# Tuning a minibinder against an Eimeria U2 snRNP protein

The surface covered by this minibinder ran along a β-strand, through a loop and onto the hydrophobic face of a helix. It belonged to a putative U2 small nuclear ribonucleoprotein from Eimeria, possibly just one domain of it.

Target sequence: MRLTIELILQAPQYKSPSQNWTLNLRGCQLDTIENLGATGDFFEGLDLSDNQIIKLNNFPPLYRLNSLIVCNNRVTRIAPDLMTFLPNLESLILTNNRIEHLVDLIPLFQGEDN

Starting binder, 94 residues: QSLLKGAKRKVVVNLIGGPPILIIVPDPSVKITSMEEKDGVITITLNSGTTLVFDKSENKDDEAPIFSLSKDEDKVDKLEYDKDKNPIDLELLN

A model of the two together, with the target as the first chain:
């Protein structure tokens, strides 16, 4: 299933215990990340858990996003430029995915020089 | 302009068939230049030239190793994991 603008606009929103406005896209049978520009960069948290996402890519600039939850997916690849689009990300959960080698994680730890 | 300088980054991840691990990056200036796994031994090299070595074969399945890239011990409370190895309370990563 694709992540449509309509799905994003209808998704539940909640304020986490850490006072993070969080968009709930858990369990939407998503296989791709796309159209997240429809969030308007309002959210500090994004819950993509329990989907079928294969690649962690296609993020627009999201400067407010500090917490990204992607557990129980099928992620095998992380875009080399991911942190360019998520420069203020403080927390990332990638448990129970399909990551085979530690070197596949290197994009998460190579920041853009600003 | 960056509004958040020195922000700590915490990544919880497991490789296929492996236990969850917590990697803590103390600030954006700390980067990983290489990560290598050989015979259950993980070697992480930082842009400072520092090398961190971790032997996965010595960990028990119910223990989550912590890879702090900081010279100081982190004050992060121990993470709790459910039976599917997902963190139970993600707010403890802050």
């Amino acid at each position: 299933m694709r992540l449509t603008i309509e799905l994003i606009l209808q998704a539940p929103q909640y304020k986490s215990p850490s006072q993070n406005w969080t968009l709930n896209l858990r369990g939407c049978q998503l296989d791709t990340i796309e159209n997240l520009g429809a969030t308007g960069d309002f959210f500090e948290g994004l819950d993509l858990s329990d989907n079928q996402i294969i690649k962690l890519n296609n993020f627009p600039p999201l400067y407010r996003l500090n917490s990204l939850i992607v557990c129980n997916n099928r992620v095998t690849r992380i875009a080399p430029d991911l942190m360019t689009f998520l420069p203020n990300l403080e927390s990332l959960i990638l448990t129970n995915n399909r990551i085979e080698h530690l070197v596949d994680l290197i994009p998460l730890f190579q920041g853009e020089d600003n | 302009q960056s509004l958040l300088k020195g922000a700590k980054r915490k990544v919880v991840v497991n490789l296929i068939g492996g236990p969850p691990i917590l990697i803590i990056v103390p600030d954006p200036s700390v980067k990983i230049t290489s990560m290598e796994e050989k015979d259950g031994v993980i070697t992480i090299t930082l842009n400072s030239g520092t090398t961190l070595v971790f032997d996965k074969s010595e960990n028990k399945d119910d223990e989550a190793p912590i890879f702090s890239l900081s010279k100081d011990e982190d004050k992060v409370d121990k993470l709790e994991y459910d039976k599917d190895k997902n963190p139970i309370d993600l707010e403890l990563l802050n």

The binder's first strand paired with the backbone of target Glu90, Leu92 and Leu94, and the following loop lay along target Asn96 to Leu102. Side chains from the binder's sheet met target Leu102, Leu105, Ile106 and Phe109 on the helix, while its tail reached target Ile93 and Ser16.

All structures and outcomes here were computed, and no affinity was measured. Each mutant was made from the best binder so far, called the reference, and compared with it.

## Mutant 1

Ala7Val, Val12Thr and Ile21Val came together. Binder Val12 had paired with target Leu92 and Leu94 and rested on Thr95, while Ala7 and Ile21 only grazed target Glu90 and Leu102, respectively. With these mutations, the target was predicted to find the binder a far looser partner.

Thr12 kept valine's contacts, but both glancing contacts disappeared, as did a backbone hydrogen bond from binder Ile32 to target Phe109. Reduced hydrophobic coverage may have contributed, though no single mutation could be blamed.

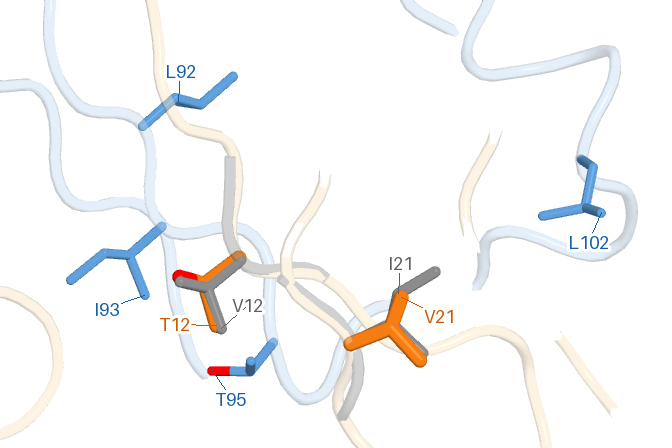
Val12Thr and Ile21Val, with old side chains gray and new ones orange, beside target Leu92, Ile93, Thr95 and Leu102 in blue. Only one of the repeated predictions is pictured each time, with dashes for its possible hydrogen bonds; only those that persist from model to model count as bonds in the text.

## Mutant 2

This mutant combined Val12Leu, Ile23Tyr, Thr50Lys and Asp89His. Binder Val12 lay against target Thr95, and Ile23, on the second strand, against target Phe109; the others had no steady contact. The binder bearing them was predicted to stick better and became the reference.

Leu12 and Tyr23 kept the same partners, and binder Leu15 reached target Leu105. An aromatic ring beside Phe109 could plausibly improve packing, but its contribution was not isolated.

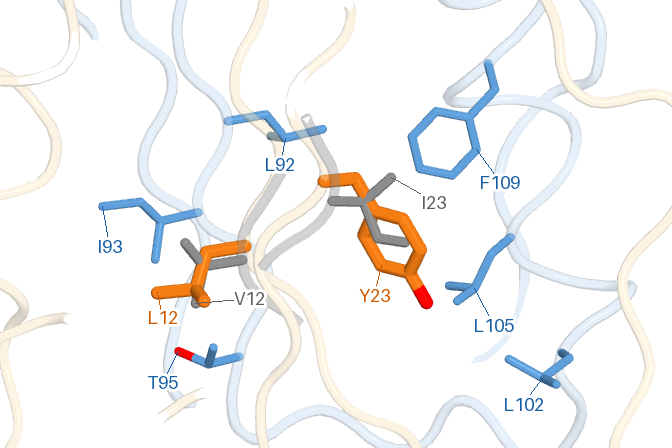
Val12Leu and Ile23Tyr with target Leu92, Thr95, Leu105 and Phe109.

## Mutant 3

Pro26Lys, Asp62Asn and the reversion His89Asp altered loop residues that had no lasting contact with the target. Together they probably improved binding, by the prediction, and were carried forward.

The new side chains also stayed clear of the target. Binder Tyr23 picked up target Leu105, and binder Ala7 left target Glu90. The binder may have settled differently, but the contacts gave no clear explanation.

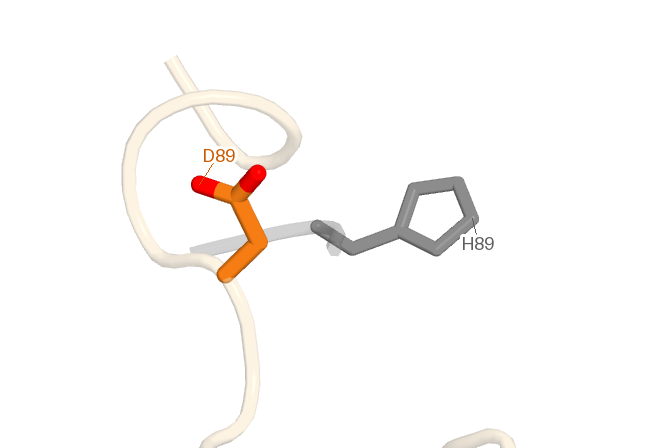
His89Asp, with the old binder laid onto the new pose and no target residue close enough to draw.

## Mutant 4

Next came Asn14Gln, Pro20Asn and Met35Leu. Binder Asn14 had hydrogen-bonded to the backbone of target Asn96, Pro20 had brushed target Thr95, and Met35, on the third strand, had spanned target Leu102, Leu105 and Ile106. The variant was expected to bind less tightly than the reference and was dropped.

Gln14 kept the hydrogen bond and added packing against target Thr95, but Leu35 missed target Leu105, and binder Leu15 lost target Glu100. Methionine's longer, more flexible chain may have fitted the helix better.

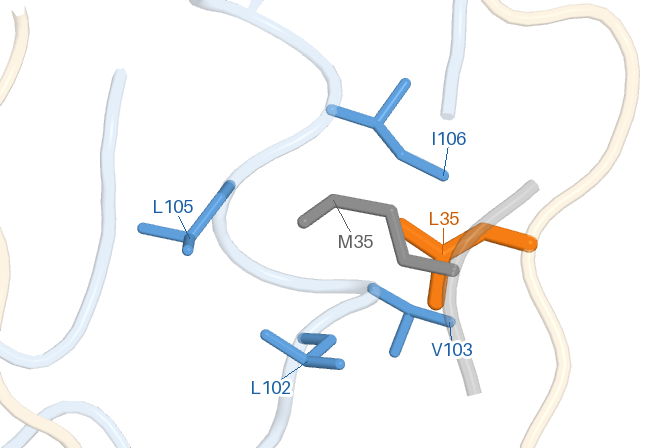
Met35Leu facing target Leu102, Val103, Leu105 and Ile106.

## Mutant 5

Leu12Tyr, Val13Met and Pro20Tyr enlarged residues in and after the first strand. Binder Leu12 and, faintly, Pro20 had touched target Thr95, while Val13 met target Leu94 and Leu105. The set was worth a look because it impaired predicted binding, leaving the reference in place.

Met13 added target Ile99, and Tyr20 settled on target Thr95, which Tyr12 lost despite keeping its backbone pairing. The extra bulk may have been awkward to fit beside the paired strands.

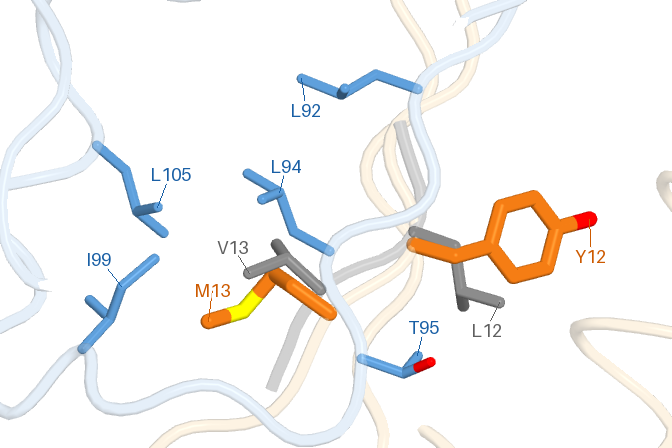
Leu12Tyr and Val13Met with target Leu92, Leu94, Thr95, Ile99 and Leu105.

## Mutant 6

A single change was made, Asn59Leu, at a binder loop position with no steady target contact. The computed outcome was an improvement, and this mutant became the reference.

Leu59 did not engage the target either, so the contacts left the gain unexplained. An indirect effect on the binder's conformation was possible.

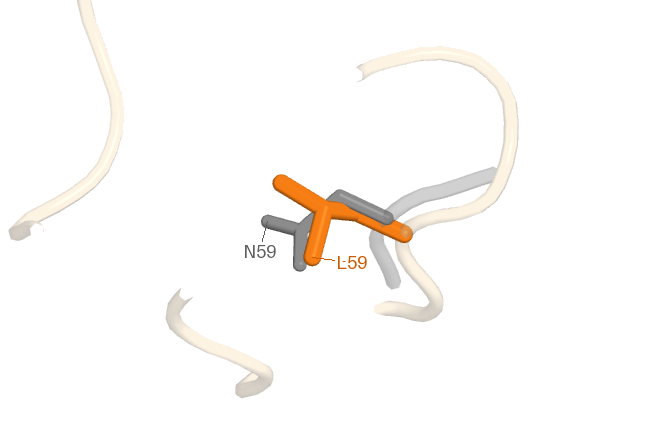
Asn59Leu, with no target residue near enough to draw.

## Mutant 7

Leu15Ile changed the binder loop residue that lay across target Ile99, Glu100, His101 and Leu102. With it engineered in, the target was predicted to find an essentially unchanged partner, and leucine stayed.

Ile15 covered the same stretch. Binder Ile16 gained target Glu100, and binder Ile32 a backbone hydrogen bond to target Phe109, without evident benefit. The site apparently accepted either branching pattern.

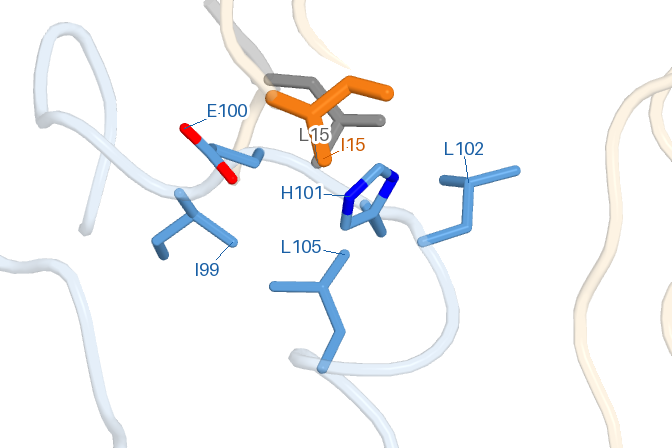
Leu15Ile against target Ile99, Glu100, His101 and Leu102.

## Mutant 8

Leu15Phe, Tyr23Ala, Leu90Phe and Glu91Lys were spread across the interface. Binder Leu15 had covered target Ile99 to Leu102, and Tyr23 target Phe109. In the binder's tail, Leu90 had met target Ile93, and Glu91 had hydrogen-bonded to target Ser18. This binder was predicted to stick far worse than the reference.

Both phenylalanines made contact and Ala23 still touched target Phe109, but Lys91 let go of the target. Packing elsewhere against target Ile99, Leu105 and Cys71 also suffered. Losing the ring at 23 and the hydrogen-bond acceptor at 91 were both plausible causes.

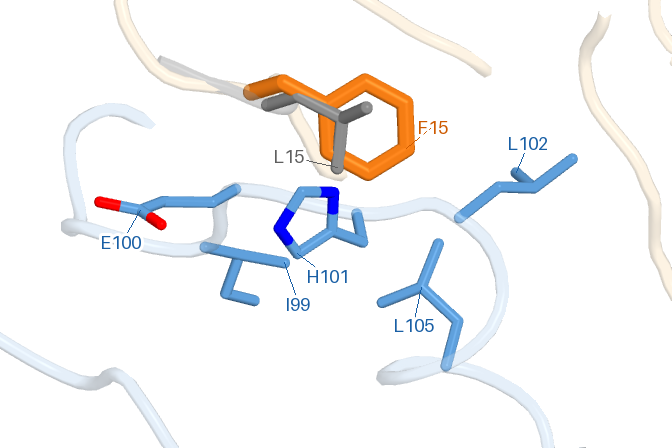
Leu15Phe with target Ile99, His101, Leu102 and Leu105.

## Mutant 9

Leu92Gln replaced a residue in the binder's tail that had no stable target contact. According to the model, it probably made no difference to binding, and it was not kept.

Gln92 also stayed off the target, which likely explained the tolerance. Elsewhere, binder Pro28, Lys31 and Ile32 gained or lost contacts along target Phe109 to Glu112.

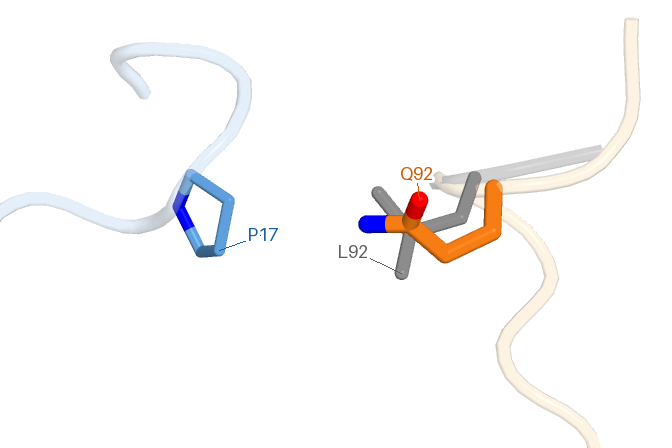
Binder Leu92Gln near target Pro17.

## Mutant 10

Lys8His, Ile32Trp and Leu92Trp were introduced together. Binder Ile32, in a loop, had leaned on target Phe109 and made a backbone hydrogen bond to Gln110. Binder Lys8 had skimmed target Leu89 and Glu90, and binder Leu92 had no steady partner. The variant was expected to bind less tightly and was set aside.

Trp32 reached further, to target Leu102 and Leu105, yet binder Lys31 lost its bond to target Gly111, and binder Pro87 left target Cys71 and Ile93. Added bulk may have shifted the binder at the expense of other contacts.

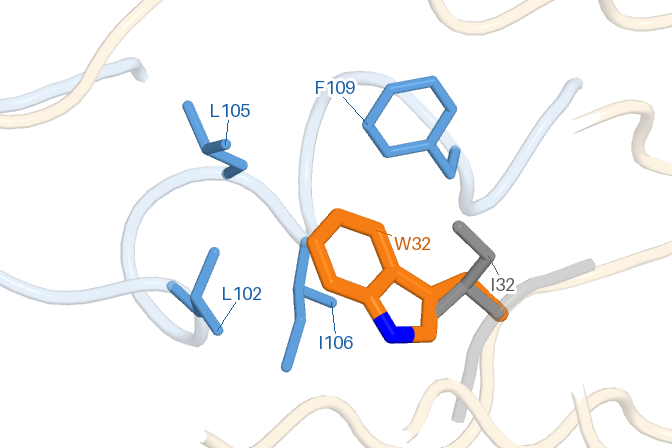
Ile32Trp with target Leu102, Leu105, Ile106 and Phe109.

## Mutant 11

Pro28Ile altered a binder loop residue that only brushed target Gly111, Glu112 and Asp113. It was informative because predicted binding hardly moved, and the reference stood.

Ile28 merely grazed target Asn114, while binder Leu90 added target Ser91. Light contact with the end of the target chain seemed to count for little.

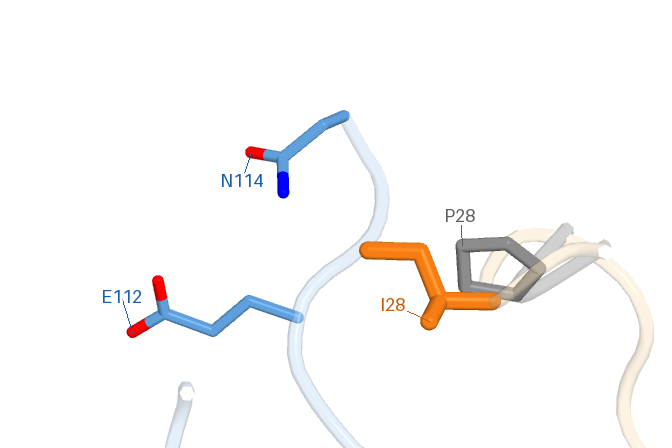
Pro28Ile near target Glu112 and Asn114.

## Mutant 12

The binder received Ser68Val, Asp74Thr and Asn86Asp. Of the old residues, only Asn86 approached the target, lightly touching its Thr95 and Asn96. The computed outcome was no appreciable change, and none was retained.

The new residues made no steady target contact, consistent with all three lying outside the working interface.

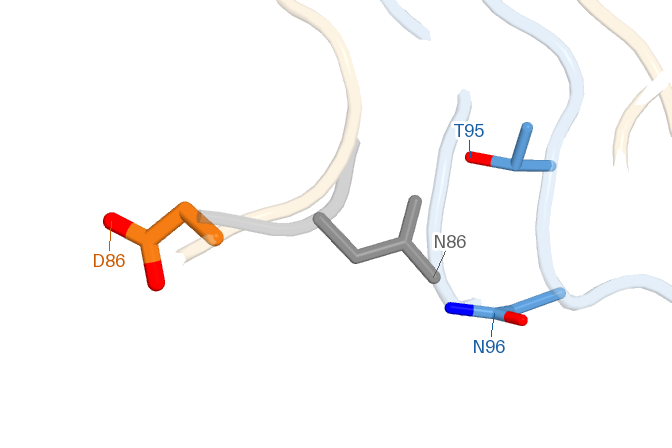
Asn86Asp near target Thr95 and Asn96.

## Mutant 13

Leu12His, Tyr23Gln and Met35Lys changed three binder strands. The old side chains had rested on target Thr95, on Phe109, and on Leu102, Leu105 and Ile106, respectively. With these mutations, the target was predicted to find a far looser partner.

The mutant could not be placed reliably, so no new contacts could be read. Polar or charged groups facing a hydrophobic helix would be costly to bury, a likely reason, though the three effects could not be separated.

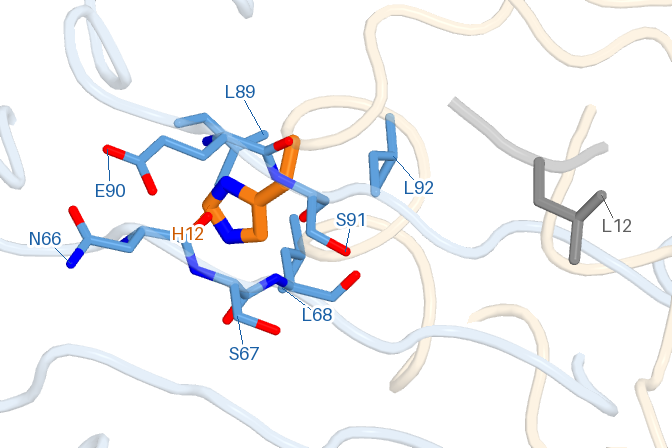
Leu12His, with the mutant laid onto the earlier pose, near target Leu89, Glu90, Ser91 and Leu92.

## Mutant 14

This mutant carried Lys10Met, Val25Leu, Ile42Leu and Pro87Ser. Binder Lys10 had paired with the target strand, Val25 and Ile42 had met target Phe109 and Leu102, respectively, and Pro87 had nestled against target Cys71, Ile93 and Thr95. It was modelled as sticking worse than the reference.

Met10 preserved the backbone pairing, but Leu25 lost its partner and Leu42 nearly did. Ser87 exchanged packing for a hydrogen bond to target Thr95, and binder Glu91 lost contacts with target Ser18. Side-chain shape may have mattered as well as hydrophobicity.

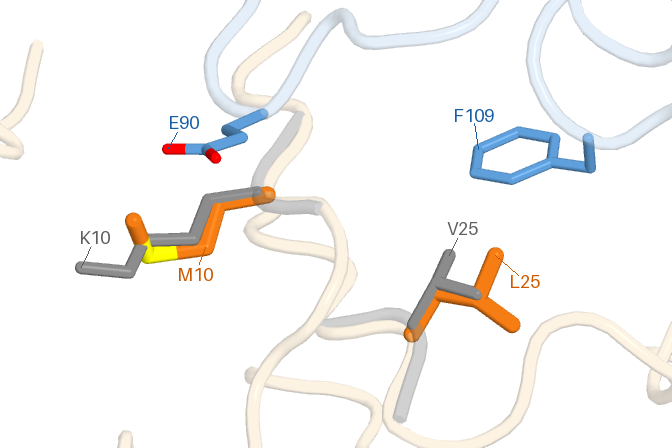
Lys10Met and Val25Leu with target Glu90 and Phe109.

## Mutant 15

Tyr23Asp, on its own, replaced the binder ring lying against target Phe109. By the prediction, it probably impaired binding severely, and tyrosine stayed.

Asp23 still touched Phe109, but binder Val25 lost that residue and Met35 lost target Leu105, while contacts along the binder's first strand rearranged. A short carboxylate probably paid to shed water here while covering little of the helix. That fitted the poor predictions for the combinations containing alanine or glutamine at this position.

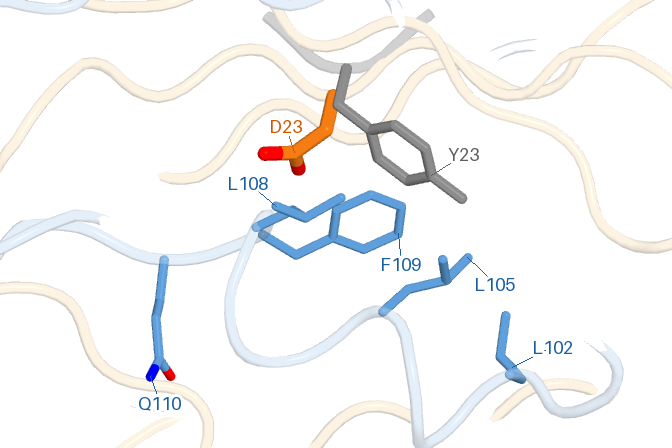
Tyr23Asp with target Leu102, Leu105, Leu108 and Phe109.

## Mutant 16

Asn14Ile, Pro20Ile, Ser34Leu and Leu90Trp came together. Binder Asn14 had bonded to the backbone of target Asn96, and Leu90 had rested on target Ile93; Pro20 and Ser34 only skimmed target Thr95 and Ile106, respectively. The variant was expected to bind far less tightly than the reference.

No dependable complex emerged, leaving the cause uncertain. Isoleucine could not have supplied asparagine's side-chain hydrogen bond, and tryptophan might have crowded the tail.

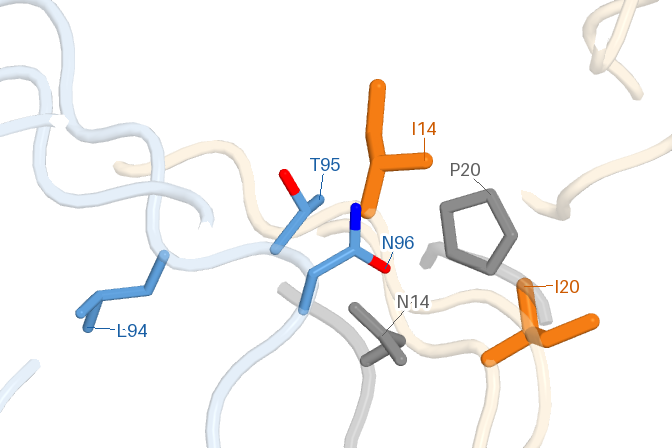
Asn14Ile and Pro20Ile, with the mutant laid onto the earlier pose, beside target Leu94, Thr95 and Asn96.

## Mutant 17

Ile32Trp was made alone, at the binder loop position that touched target Phe109 and bonded through its backbone to Gln110. It deserved a look because it weakened predicted binding by itself, and it was not adopted.

Trp32 lay on target Leu105 and Phe109 without the Gln110 bond, while binder Met35 lost target Leu105 and gained Val103. As in mutant 10, the large indole seemed to win contacts by disturbing others.

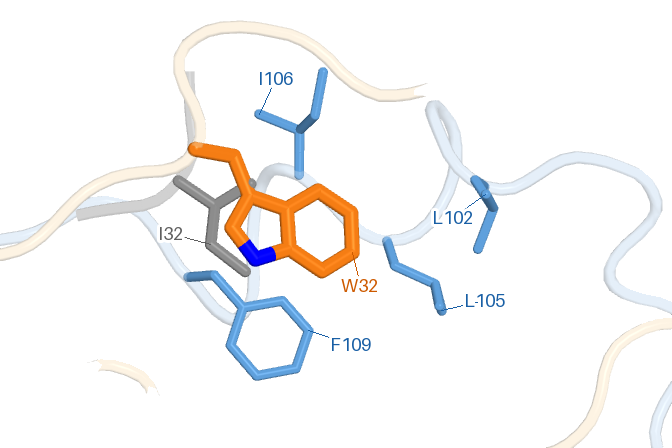
Ile32Trp facing target Leu102, Leu105, Ile106 and Phe109.

## The best design and what the target favored

The best design was mutant 6, carrying Val12Leu, Ile23Tyr, Pro26Lys, Thr50Lys, Asn59Leu and Asp62Asn. It was predicted to bind far better than the start, with a confidently modelled interface.

Final sequence: QSLLKGAKRKVLVNLIGGPPILYIVKDPSVKITSMEEKDGVITITLNSGKTLVFDKSELKDNEAPIFSLSKDEDKVDKLEYDKDKNPIDLELLN

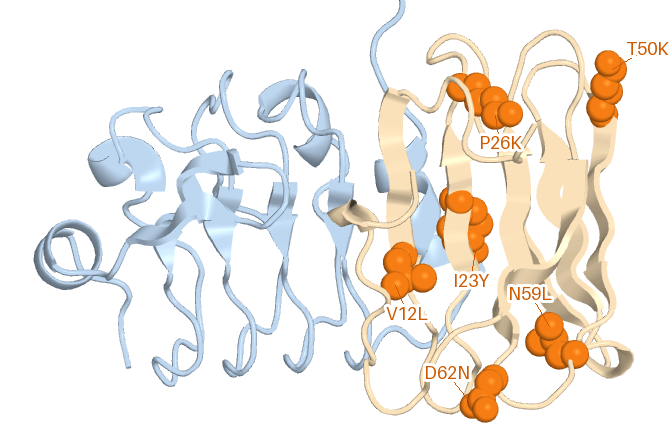
The final complex, with the target pale blue, the binder pale orange and side chains that differ from the start as orange spheres.

The predictions favored a binder that paired its backbone at positions 10 and 12 with the target strand and covered the helix with hydrophobic side chains. Binder Val11, Tyr23, Val25 and Ile32 surrounded target Phe109, while binder Val13, Met35 and Ile42 together covered target Leu102, Leu105 and Ile106. Along the target loop, the favored binder offered a hydrogen bond from Asn14, leucine or isoleucine at 15, and Ile16. Its tail placed nonpolar Pro87 and Leu90 on target Ile93, and an acceptor, Glu91, at target Ser18.

The clearest things the predictions disfavored were aspartate at binder position 23 and tryptophan at 32. Combined mutations argued more tentatively against polar groups facing the helix, bulky residues at 12 and 13, and removing the hydrogen-bonding side chains at 14 and 91.